The target is a DUF1830 domain-containing protein from cyanobacteria of the family Oscillatoriaceae, and the sequence used here may represent one domain of it. Its binding site lies on β-strands, where hydrophobic side chains are interspersed with charged ones. The binder is a 125-residue nanobody, numbered sequentially along its chain rather than by an antibody convention. Every structure and outcome below comes from computation, not from a laboratory assay.

Target sequence: MIETCESSLATSVEEVLCFYTNASTEIQIIRIENTQNIKLERIVFPSEKLLFVGESKAQLEIYTGSKGKEMLFDTIPCASLKLKN

Starting nanobody: DVQLVESGGGLVNPGGSLRLSCAASGRTSSIYISGWFRQAPGKEREFVVAIFKNGYTLDAVSLEGRFTISRDNAKNTVYLQINSLRPEDTAVYYCASSRSRYVNMQWLEDDFDYWGQGTLVTVSS

In silico complex, binder last:
């Protein structure tokens, strides 16, 4: 079974391989919302380096702060995080 | 709920080539990342190469491009092509896969959900 809806994958998305580093000293929560409002979320520890595939038009949101009181720290387009081939 | 079975290992001469296969069965639609690791005698298991569901591939830089991953979606099978084999490539090769869209750059084993039993590759002189 396809995990995602046909319309969201077949017609509207271009995906890119992304690289992200938490260069801060704080724990971050990163979130990506795709074209179907599906939220992808990962806790990222200081200095952790992650590889992931994101929709090129999607935004990576970076949150910091106490649990339940996270505040948006930054928003980065996934296209700007594209790993150079 | 996902089973991975490697095949194609064996004895090869230095400078030779070998292709390993990893057949996947079960709930394979949940797999986003497939890859190969290897473990040489007396060493820690190490990352070799991976392929993402969308087709992007990455390999360990230290292997100098000698290892190529490919996928046949119709057969739910991932391949590892090993060229210019050296005695130090002697290892048990493991297929692994992950449901996560994210993996640590250090390719930690904990990021992979499913593992095969391994297939032995021996490179002799």
């Amino acid at each position: 079974m396809i995990e995602t809806c046909e319309s969201s994958l077949a017609t509207s998305v271009e995906e890119v391989l992304c690289f992200y580093t938490n260069a801060s000293t704080e724990i971050q929560i990163i979130r990506i919302e795709n074209t179907q409002n599906i939220k992808l979320e990962r806790i990222v520890f200081p200095s952790e380096k992650l590889l992931f595939v994101g929709e090129s038009k999607a935004q990576l949101e970076i949150y910091t702060g106490s649990k339940g009181k996270e505040m948006l720290f930054d928003t980065i387009p996934c296209a700007s995080l594209k790993l150079k081939n | 709920d996902v089973q991975l079975v490697e095949s194609g290992g064996g004895l090869v001469n230095p400078g030779g080539s070998l292709r390993l296969s990893c057949a996947a069965s079960g709930r394979t639609s949940s797999i986003y990342i497939s890859g190969w690791f290897r473990q040489a005698p007396g060493k820690e298991r190490e990352f070799v190469v991976a392929i993402f569901k969308n087709g992007y591939t990455l390999d360990a830089v230290s292997l100098e491009g000698r290892f190529t991953i490919s996928r046949d979606n119709a057969k739910n099978t991932v391949y590892l092509q090993i060229n210019s084999l050296r005695p130090e490539d002697t290892a048990v090769y493991y297929c692994a896969s992950s449901r996560s869209r994210y993996v640590n750059m250090q390719w930690l084993e904990d990021d992979f959900d499913y593992w095969g039993q391994g297939t032995l590759v021996t490179v002799s002189s």

The nanobody initially engages the site through two loops. CDR2 rests against the target's Val16, Leu17, Leu51 and Val53. CDR3 reaches from the target's Glu15 across Ile30, Leu40, Arg42 and Phe52 to Phe19 and Glu48, and forms main-chain hydrogen bonds with Lys49 and Leu51. Each trial makes substitutions in the parent, meaning the best nanobody so far, and is judged against it.

Trial 1 combines Val103Leu and Met105Ala in CDR3. Val103 touches the target's Leu51, Met105 touches its Phe19 and Lys49, and both make backbone hydrogen bonds. Predicted binding is essentially unchanged, so the parent stays. Leu103 loses the packing against Leu51, and Ala105 gives up Phe19 but touches Lys49 and Leu51. Both backbone bonds survive, which may explain the tolerance, since such bonds need no particular side chain.

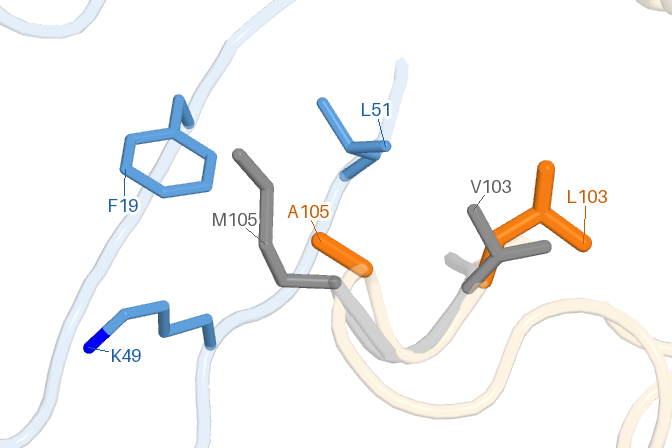
Met105Ala and Val103Leu beside the target's Phe19, Lys49 and Leu51, with old side chains in gray, new ones in orange and target residues in blue. Dashes in these pictures mark polar contacts in a single prediction; only those that persist from model to model count as bonds in the text.

Trial 2 pairs Ile31Val in CDR1 with Tyr56Gly in CDR2. Ile31 has no persistent contact with the target, whereas Tyr56 lies against its Val16 and Leu17. The pair is computed to be unfavorable, and the variant cannot be placed reliably on the target. Glycine removes a ring from a hydrophobic surface and loosens the backbone, a plausible cause, although Val31 may contribute.

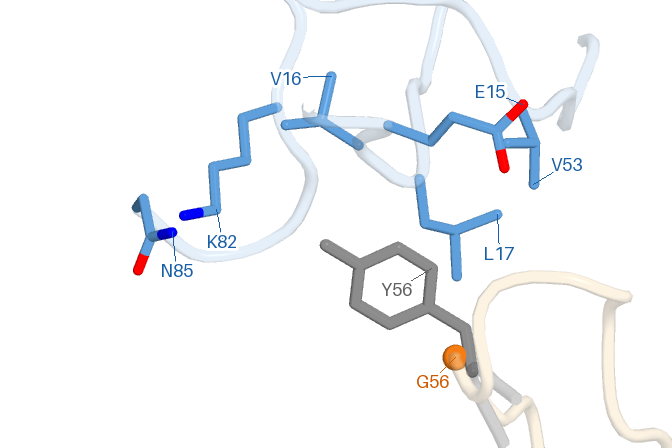
Tyr56Gly near the target's Val16, Leu17 and Val53.

Trial 3 makes Tyr32His and Met105Arg. Tyr32, in CDR1, does not consistently touch the target, while Met105 covers the target's Phe19 and Lys49. Predicted binding is much weaker, with no dependable binding geometry. Arginine would bring a positive charge to a partly hydrophobic spot beside a lysine, but the effect of His32 cannot be separated from this.

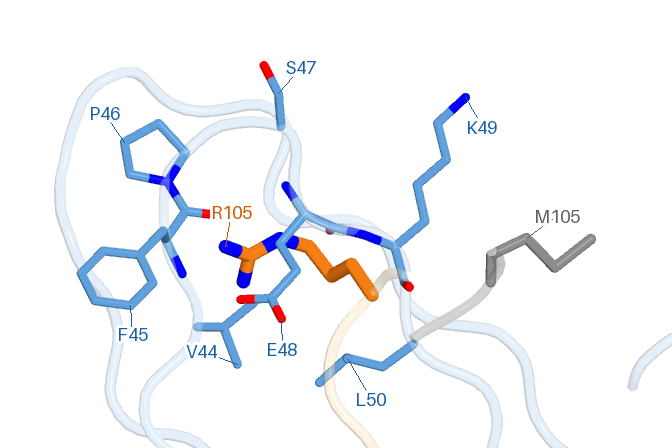
Met105Arg near the target's Glu48, Lys49 and Leu50, with the variant superimposed on the parent's pose.

Trial 4 introduces Tyr56Trp and Tyr102Pro. Tyr56 contacts the target's Val16 and Leu17, and Tyr102 sits among its Ile30, Leu40, Arg42 and Phe52. The result is computed to be strongly unfavorable, and the arrangement of the complex becomes uncertain. Proline probably does harm by removing a broadly engaged ring and constraining the backbone next to the hydrogen-bonded residue 103. Whether tryptophan fits at 56 remains open.

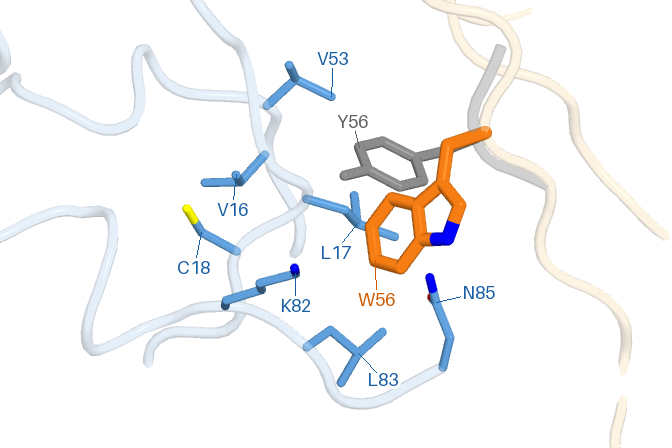
Tyr56Trp near the target's Val16, Leu17 and Val53, with the variant overlaid on the parent's pose.

Trial 5 tests Tyr32Val with Tyr56Phe. Of the two tyrosines, only Tyr56 steadily touches the target, at Val16 and Leu17. Predicted binding weakens, and no trustworthy pose emerges. The contacts offer little explanation, because phenylalanine retains the ring. Tyr32 may support the nanobody's own loops, or the hydroxyl at 56 may matter in this parent.

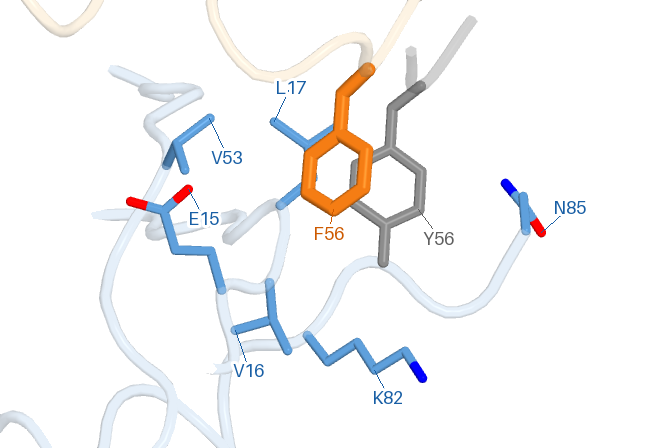
Tyr56Phe beside the target's Val16, Leu17 and Val53.

Trial 6 changes neighbors in CDR1, with Ile31Phe and Tyr32Ile. Neither original residue makes a lasting contact with the target. The substitutions are computed to be unfavorable, again without a well-defined complex. Every variant that replaces Tyr32 has fared poorly, which suggests an indirect structural role, although it is never replaced alone.

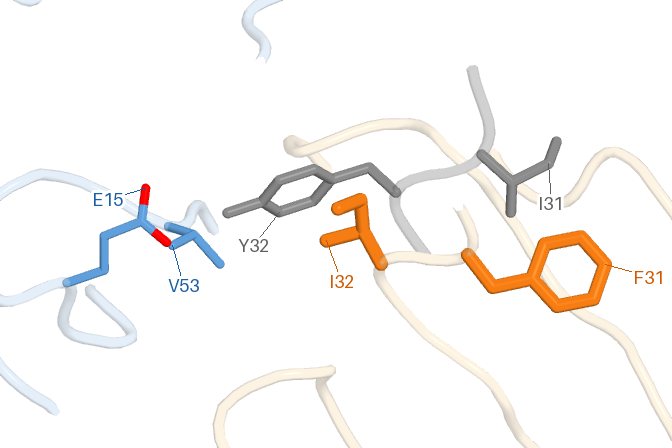
Ile31Phe and Tyr32Ile, shown with the target's Glu15 and Val53.

Trial 7 combines Asn54Gln and Tyr56Phe in CDR2. Asn54 touches the target's Val53, and Tyr56 its Val16 and Leu17. Predicted binding is stronger, and this variant becomes the parent. The longer Gln54 reaches Glu15 as well as Val53, while Phe56 adds Val53 to the ring's contacts, so fuller coverage of this patch is a likely reason. Tyr56Phe also appears in trial 5, and the opposite outcomes show that the accompanying substitution matters.

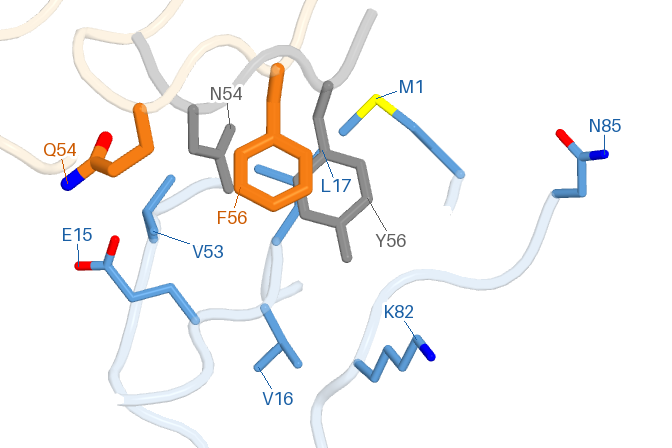
Asn54Gln and Tyr56Phe against the target's Glu15, Val16, Leu17 and Val53.

Trial 8 makes Tyr102Phe and Met105Ile in CDR3. In the new parent, Tyr102 contacts the target's Ile30, Leu40, Arg42 and Phe52, and Met105 its Phe19, Lys49 and Leu51. The pair is computed to be strongly favorable, and both substitutions are carried forward. Each new side chain keeps its predecessor's partners. The binder's Asn104 gains contact with the target's Leu50, while its Leu58 and Trp107 lose contact with Leu17 and Leu51, respectively. These small shifts hardly explain so large a gain. Phenylalanine may avoid burying a hydroxyl, and β-branched isoleucine may steady an extended backbone, but neither can be credited alone.

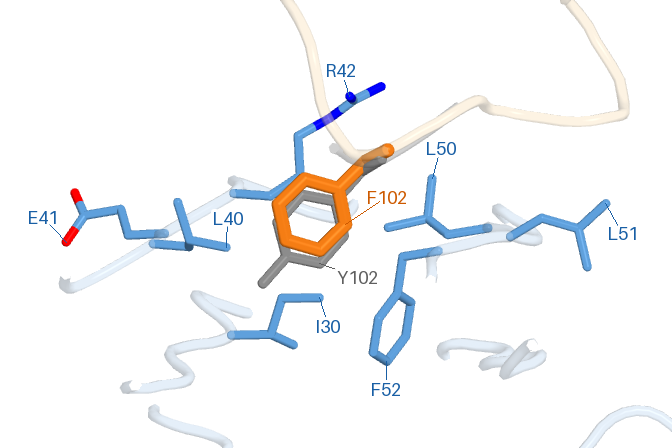
Tyr102Phe among the target's Ile30, Leu40, Arg42 and Phe52.

Trial 9 introduces Gln54Lys and Phe102Arg. Gln54 lies against the target's Val53, and Phe102 against its Ile30, Leu40, Arg42 and Phe52. Predicted binding falls sharply, leaving no credible pose. Arg102 is the likelier cause, since it would place a charge among hydrophobic residues and beside another arginine, though Lys54 may share responsibility.

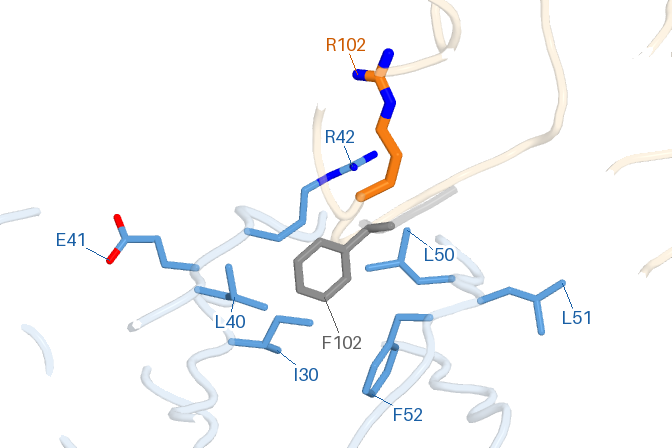
Phe102Arg near the target's Ile30, Leu40, Arg42 and Phe52, with the variant superimposed on the parent's pose.

Trial 10 pairs Phe52Tyr with Ile105Gly. The binder's Phe52 touches the target's Leu17, Leu51 and Val53, and Ile105 touches its Phe19, Lys49 and Leu51. This combination is computed to be very unfavorable. Tyr52 exchanges packing on Leu51 for a hydrogen bond to that residue's backbone. Gly105 keeps the backbone bond to Lys49 but loses all its packing, and the binder's Val103 and Asn104 also lose packing contacts. A few gains elsewhere do not compensate. Since alanine at 105 is tolerated in trial 1, glycine's flexibility and complete lack of a side chain may matter more than small size alone.

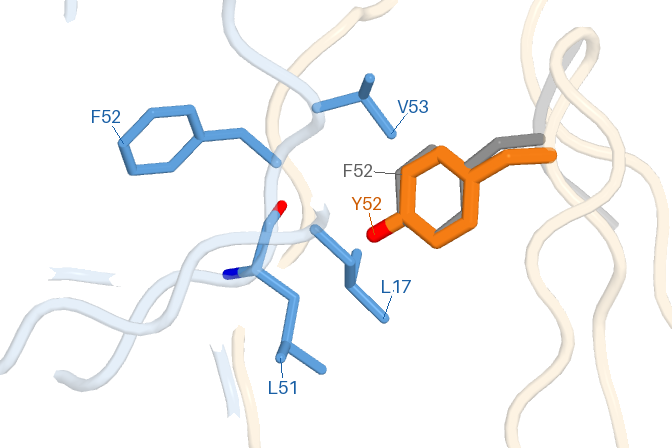
Phe52Tyr beside the target's Leu17, Leu51 and Val53.

Trial 11 tests Phe52Trp with Val103Leu. The binder's Phe52 rests on the target's Leu17, Leu51 and Val53, while Val103 both touches Leu51 and bonds to its backbone. Stronger binding is predicted, making this the new parent. Trp52 keeps the same partners, and Leu103 retains only the backbone bond. The larger indole ring may cover the hydrophobic patch more fully. Val103Leu brings no evident gain in trial 1, which points toward tryptophan without isolating its effect.

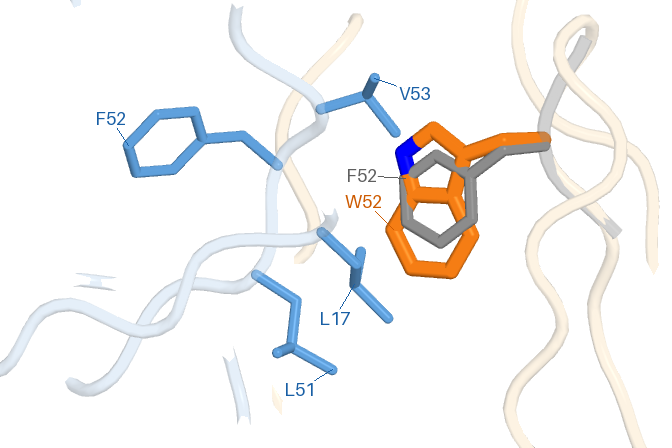
Phe52Trp against the target's Leu17, Leu51 and Val53.

Trial 12 makes Arg101Tyr and Trp107Phe in CDR3. In this parent, Arg101 touches the target's Leu40 but lacks its initial salt bridge to Glu15, and Trp107 has no regular contact. The computed effect is neutral, and the parent is retained. Tyr101 also touches Leu40, Phe107 remains unengaged, and the binder's Phe102 gains a backbone hydrogen bond to the target's Arg42. Position 101 apparently can supply its packing without a charge.

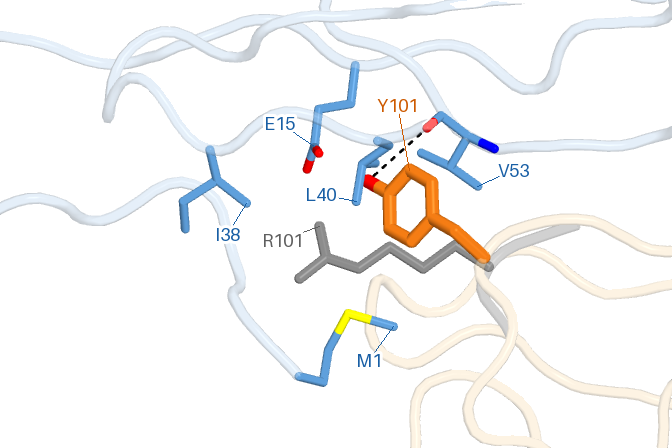
Arg101Tyr near the target's Glu15, Ile38 and Leu40.

Trial 13 combines Phe102Leu and Leu103Gln. Phe102 spans the target's Ile30, Leu40, Arg42 and Phe52, and Leu103 bonds to the backbone of its Leu51. Predicted binding is far weaker. Gln103 preserves that bond, but Leu102 no longer reaches Ile30 or Leu40. The nanobody shifts, losing hydrogen bonds from its Ser100 and Gln106 to the target's Arg42 and Ser47, respectively. Hydrophobicity alone seems insufficient at 102, where a ring's breadth may be needed, although the polar Gln103 could also contribute.

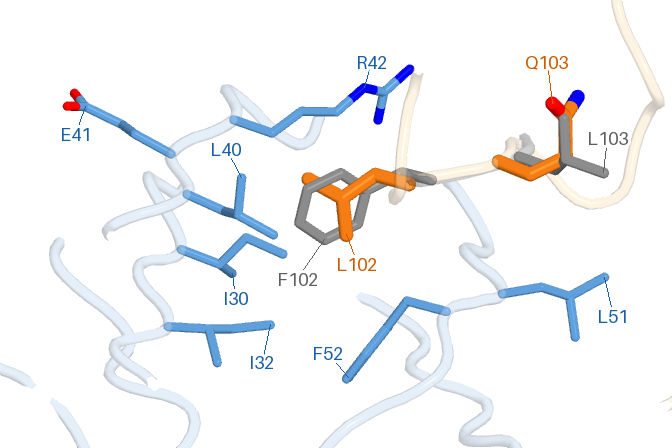
Phe102Leu and Leu103Gln with the target's Ile30, Leu40, Arg42, Leu51 and Phe52.

Trial 14 pairs Arg101Tyr with Asp111Glu. Arg101 contacts the target's Leu40, and Asp111, also in CDR3, forms a salt bridge with its Arg42. Predicted binding is about the same, so neither substitution is adopted. Both interactions persist, suggesting that the salt bridge tolerates an extra methylene group.

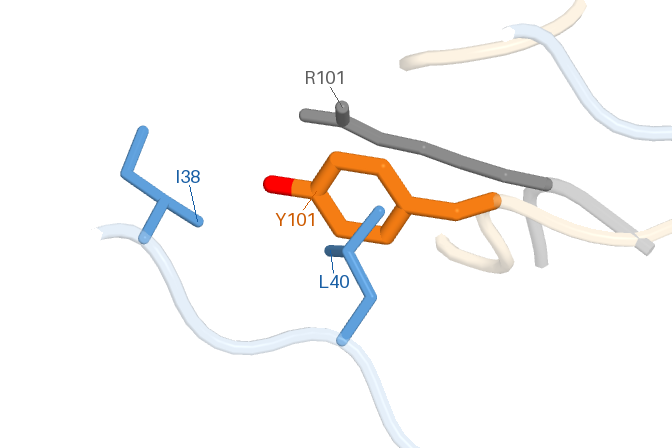
Arg101Tyr beside the target's Ile38 and Leu40.

Trial 15 introduces Asn104Gln and Asp111Leu. Asn104 hydrogen-bonds to the target's Glu48 and touches Leu50, while Asp111 pairs with its Arg42. The outcome is computed to be strongly unfavorable. Gln104 keeps its partners and adds a hydrogen bond to Arg42, but Leu111 only grazes that arginine. In CDR2, Gln54 and Leu58 lose their contacts with the target's Glu15 and Leu51, respectively. Loss of the salt bridge is the likeliest cause, and new contacts within reach of CDR3 do not offset it.

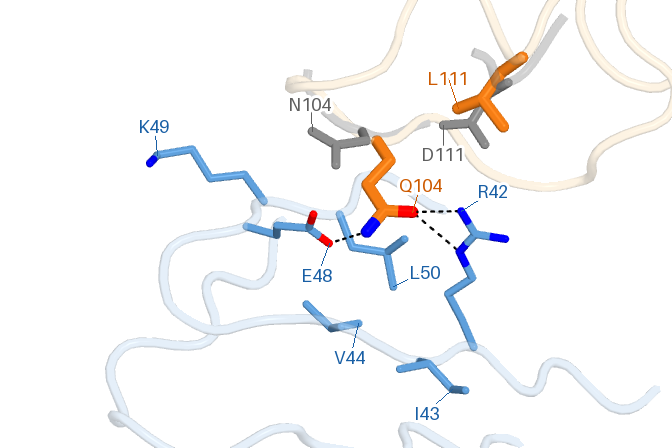
Asn104Gln and Asp111Leu near the target's Arg42, Glu48 and Leu50.

Trial 16 tests Trp52Tyr with Asn104Thr. Trp52 covers the target's Leu17, Leu51 and Val53, and Asn104 engages its Glu48 and Leu50. Weaker binding is predicted. As in trial 10, Tyr52 trades packing on Leu51 for a bond to its backbone. Thr104 hydrogen-bonds to Arg42 instead of Glu48, and the binder's Gln54 loses hold of Glu15. The recurrence suggests that a hydroxyl is a poor replacement for nonpolar contact at 52, though threonine may add to the cost.

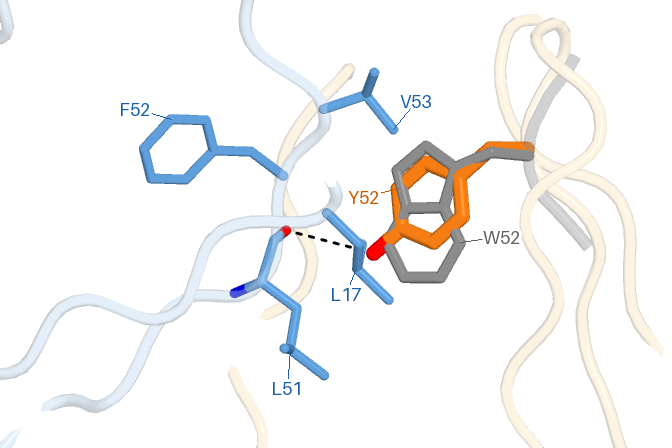
Trp52Tyr beside the target's Leu17, Leu51 and Val53.

Trial 17 combines Asn104Asp and Asp111Glu. Asn104 bonds to the target's Glu48 and touches Leu50, and Asp111 forms the salt bridge to Arg42. Predicted binding shows no clear change, and the parent stands. Glu111 preserves the bridge. Asp104 still touches Leu50 but loses the hydrogen bond and sits close to the like-charged Glu48, while the binder's Gln106 loses a bond to the backbone of Lys49. The contacts do not explain why this costs so little, although the nearby Arg42 might soften the repulsion.

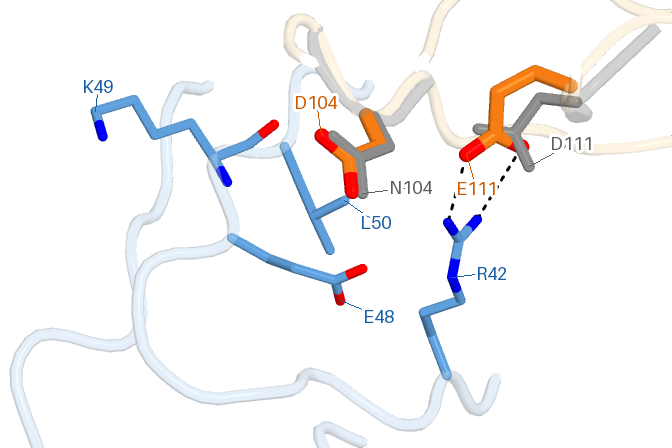
Asn104Asp and Asp111Glu near the target's Arg42, Glu48 and Leu50.

The best design is the variant from trial 11, carrying Phe52Trp, Asn54Gln, Tyr56Phe, Tyr102Phe, Val103Leu and Met105Ile. Its predicted binding is much stronger than that of the starting nanobody, and its interface is modelled with confidence.

Final nanobody: DVQLVESGGGLVNPGGSLRLSCAASGRTSSIYISGWFRQAPGKEREFVVAIWKQGFTLDAVSLEGRFTISRDNAKNTVYLQINSLRPEDTAVYYCASSRSRFLNIQWLEDDFDYWGQGTLVTVSS

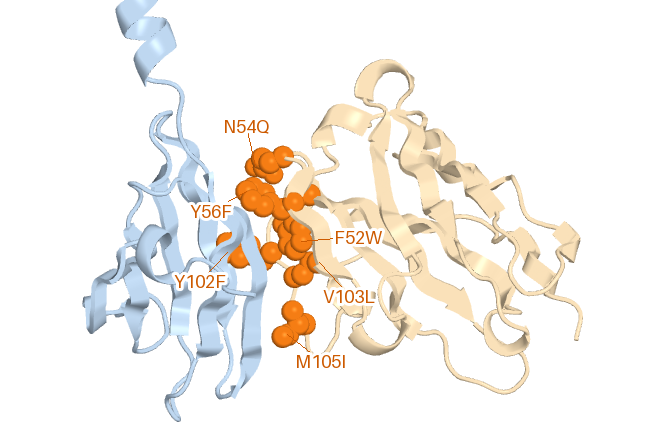
The whole final complex, with the target in pale blue, the binder in pale orange and side chains that differ from the start as orange spheres.

For this target, the predictions favor hydrophobic packing on either side of a stretch of backbone pairing. In the binder's CDR2, they favor tryptophan at 52 over the target's Leu17, Leu51 and Val53, phenylalanine at 56 over Val16, Leu17 and Val53, and glutamine at 54 reaching Glu15. In CDR3, they favor phenylalanine at 102 among the target's Ile30, Leu40, Arg42 and Phe52, and isoleucine at 105 against Phe19, Lys49 and Leu51. Binder residues 103 and 105 should keep their backbone bonds to Leu51 and Lys49, and an acidic side chain at 111 should pair with Arg42. Asparagine or aspartate serves at 104, and positions 101 and 107 allow some latitude.

The predictions disfavor variants with arginine at binder positions 102 or 105, glycine at 56 or 105, proline or leucine at 102, tyrosine at 52, or leucine at 111. They also favor leaving Tyr32 in place despite its lack of steady target contact. Because the substitutions are tested in pairs, each of these preferences is an inference from combined effects.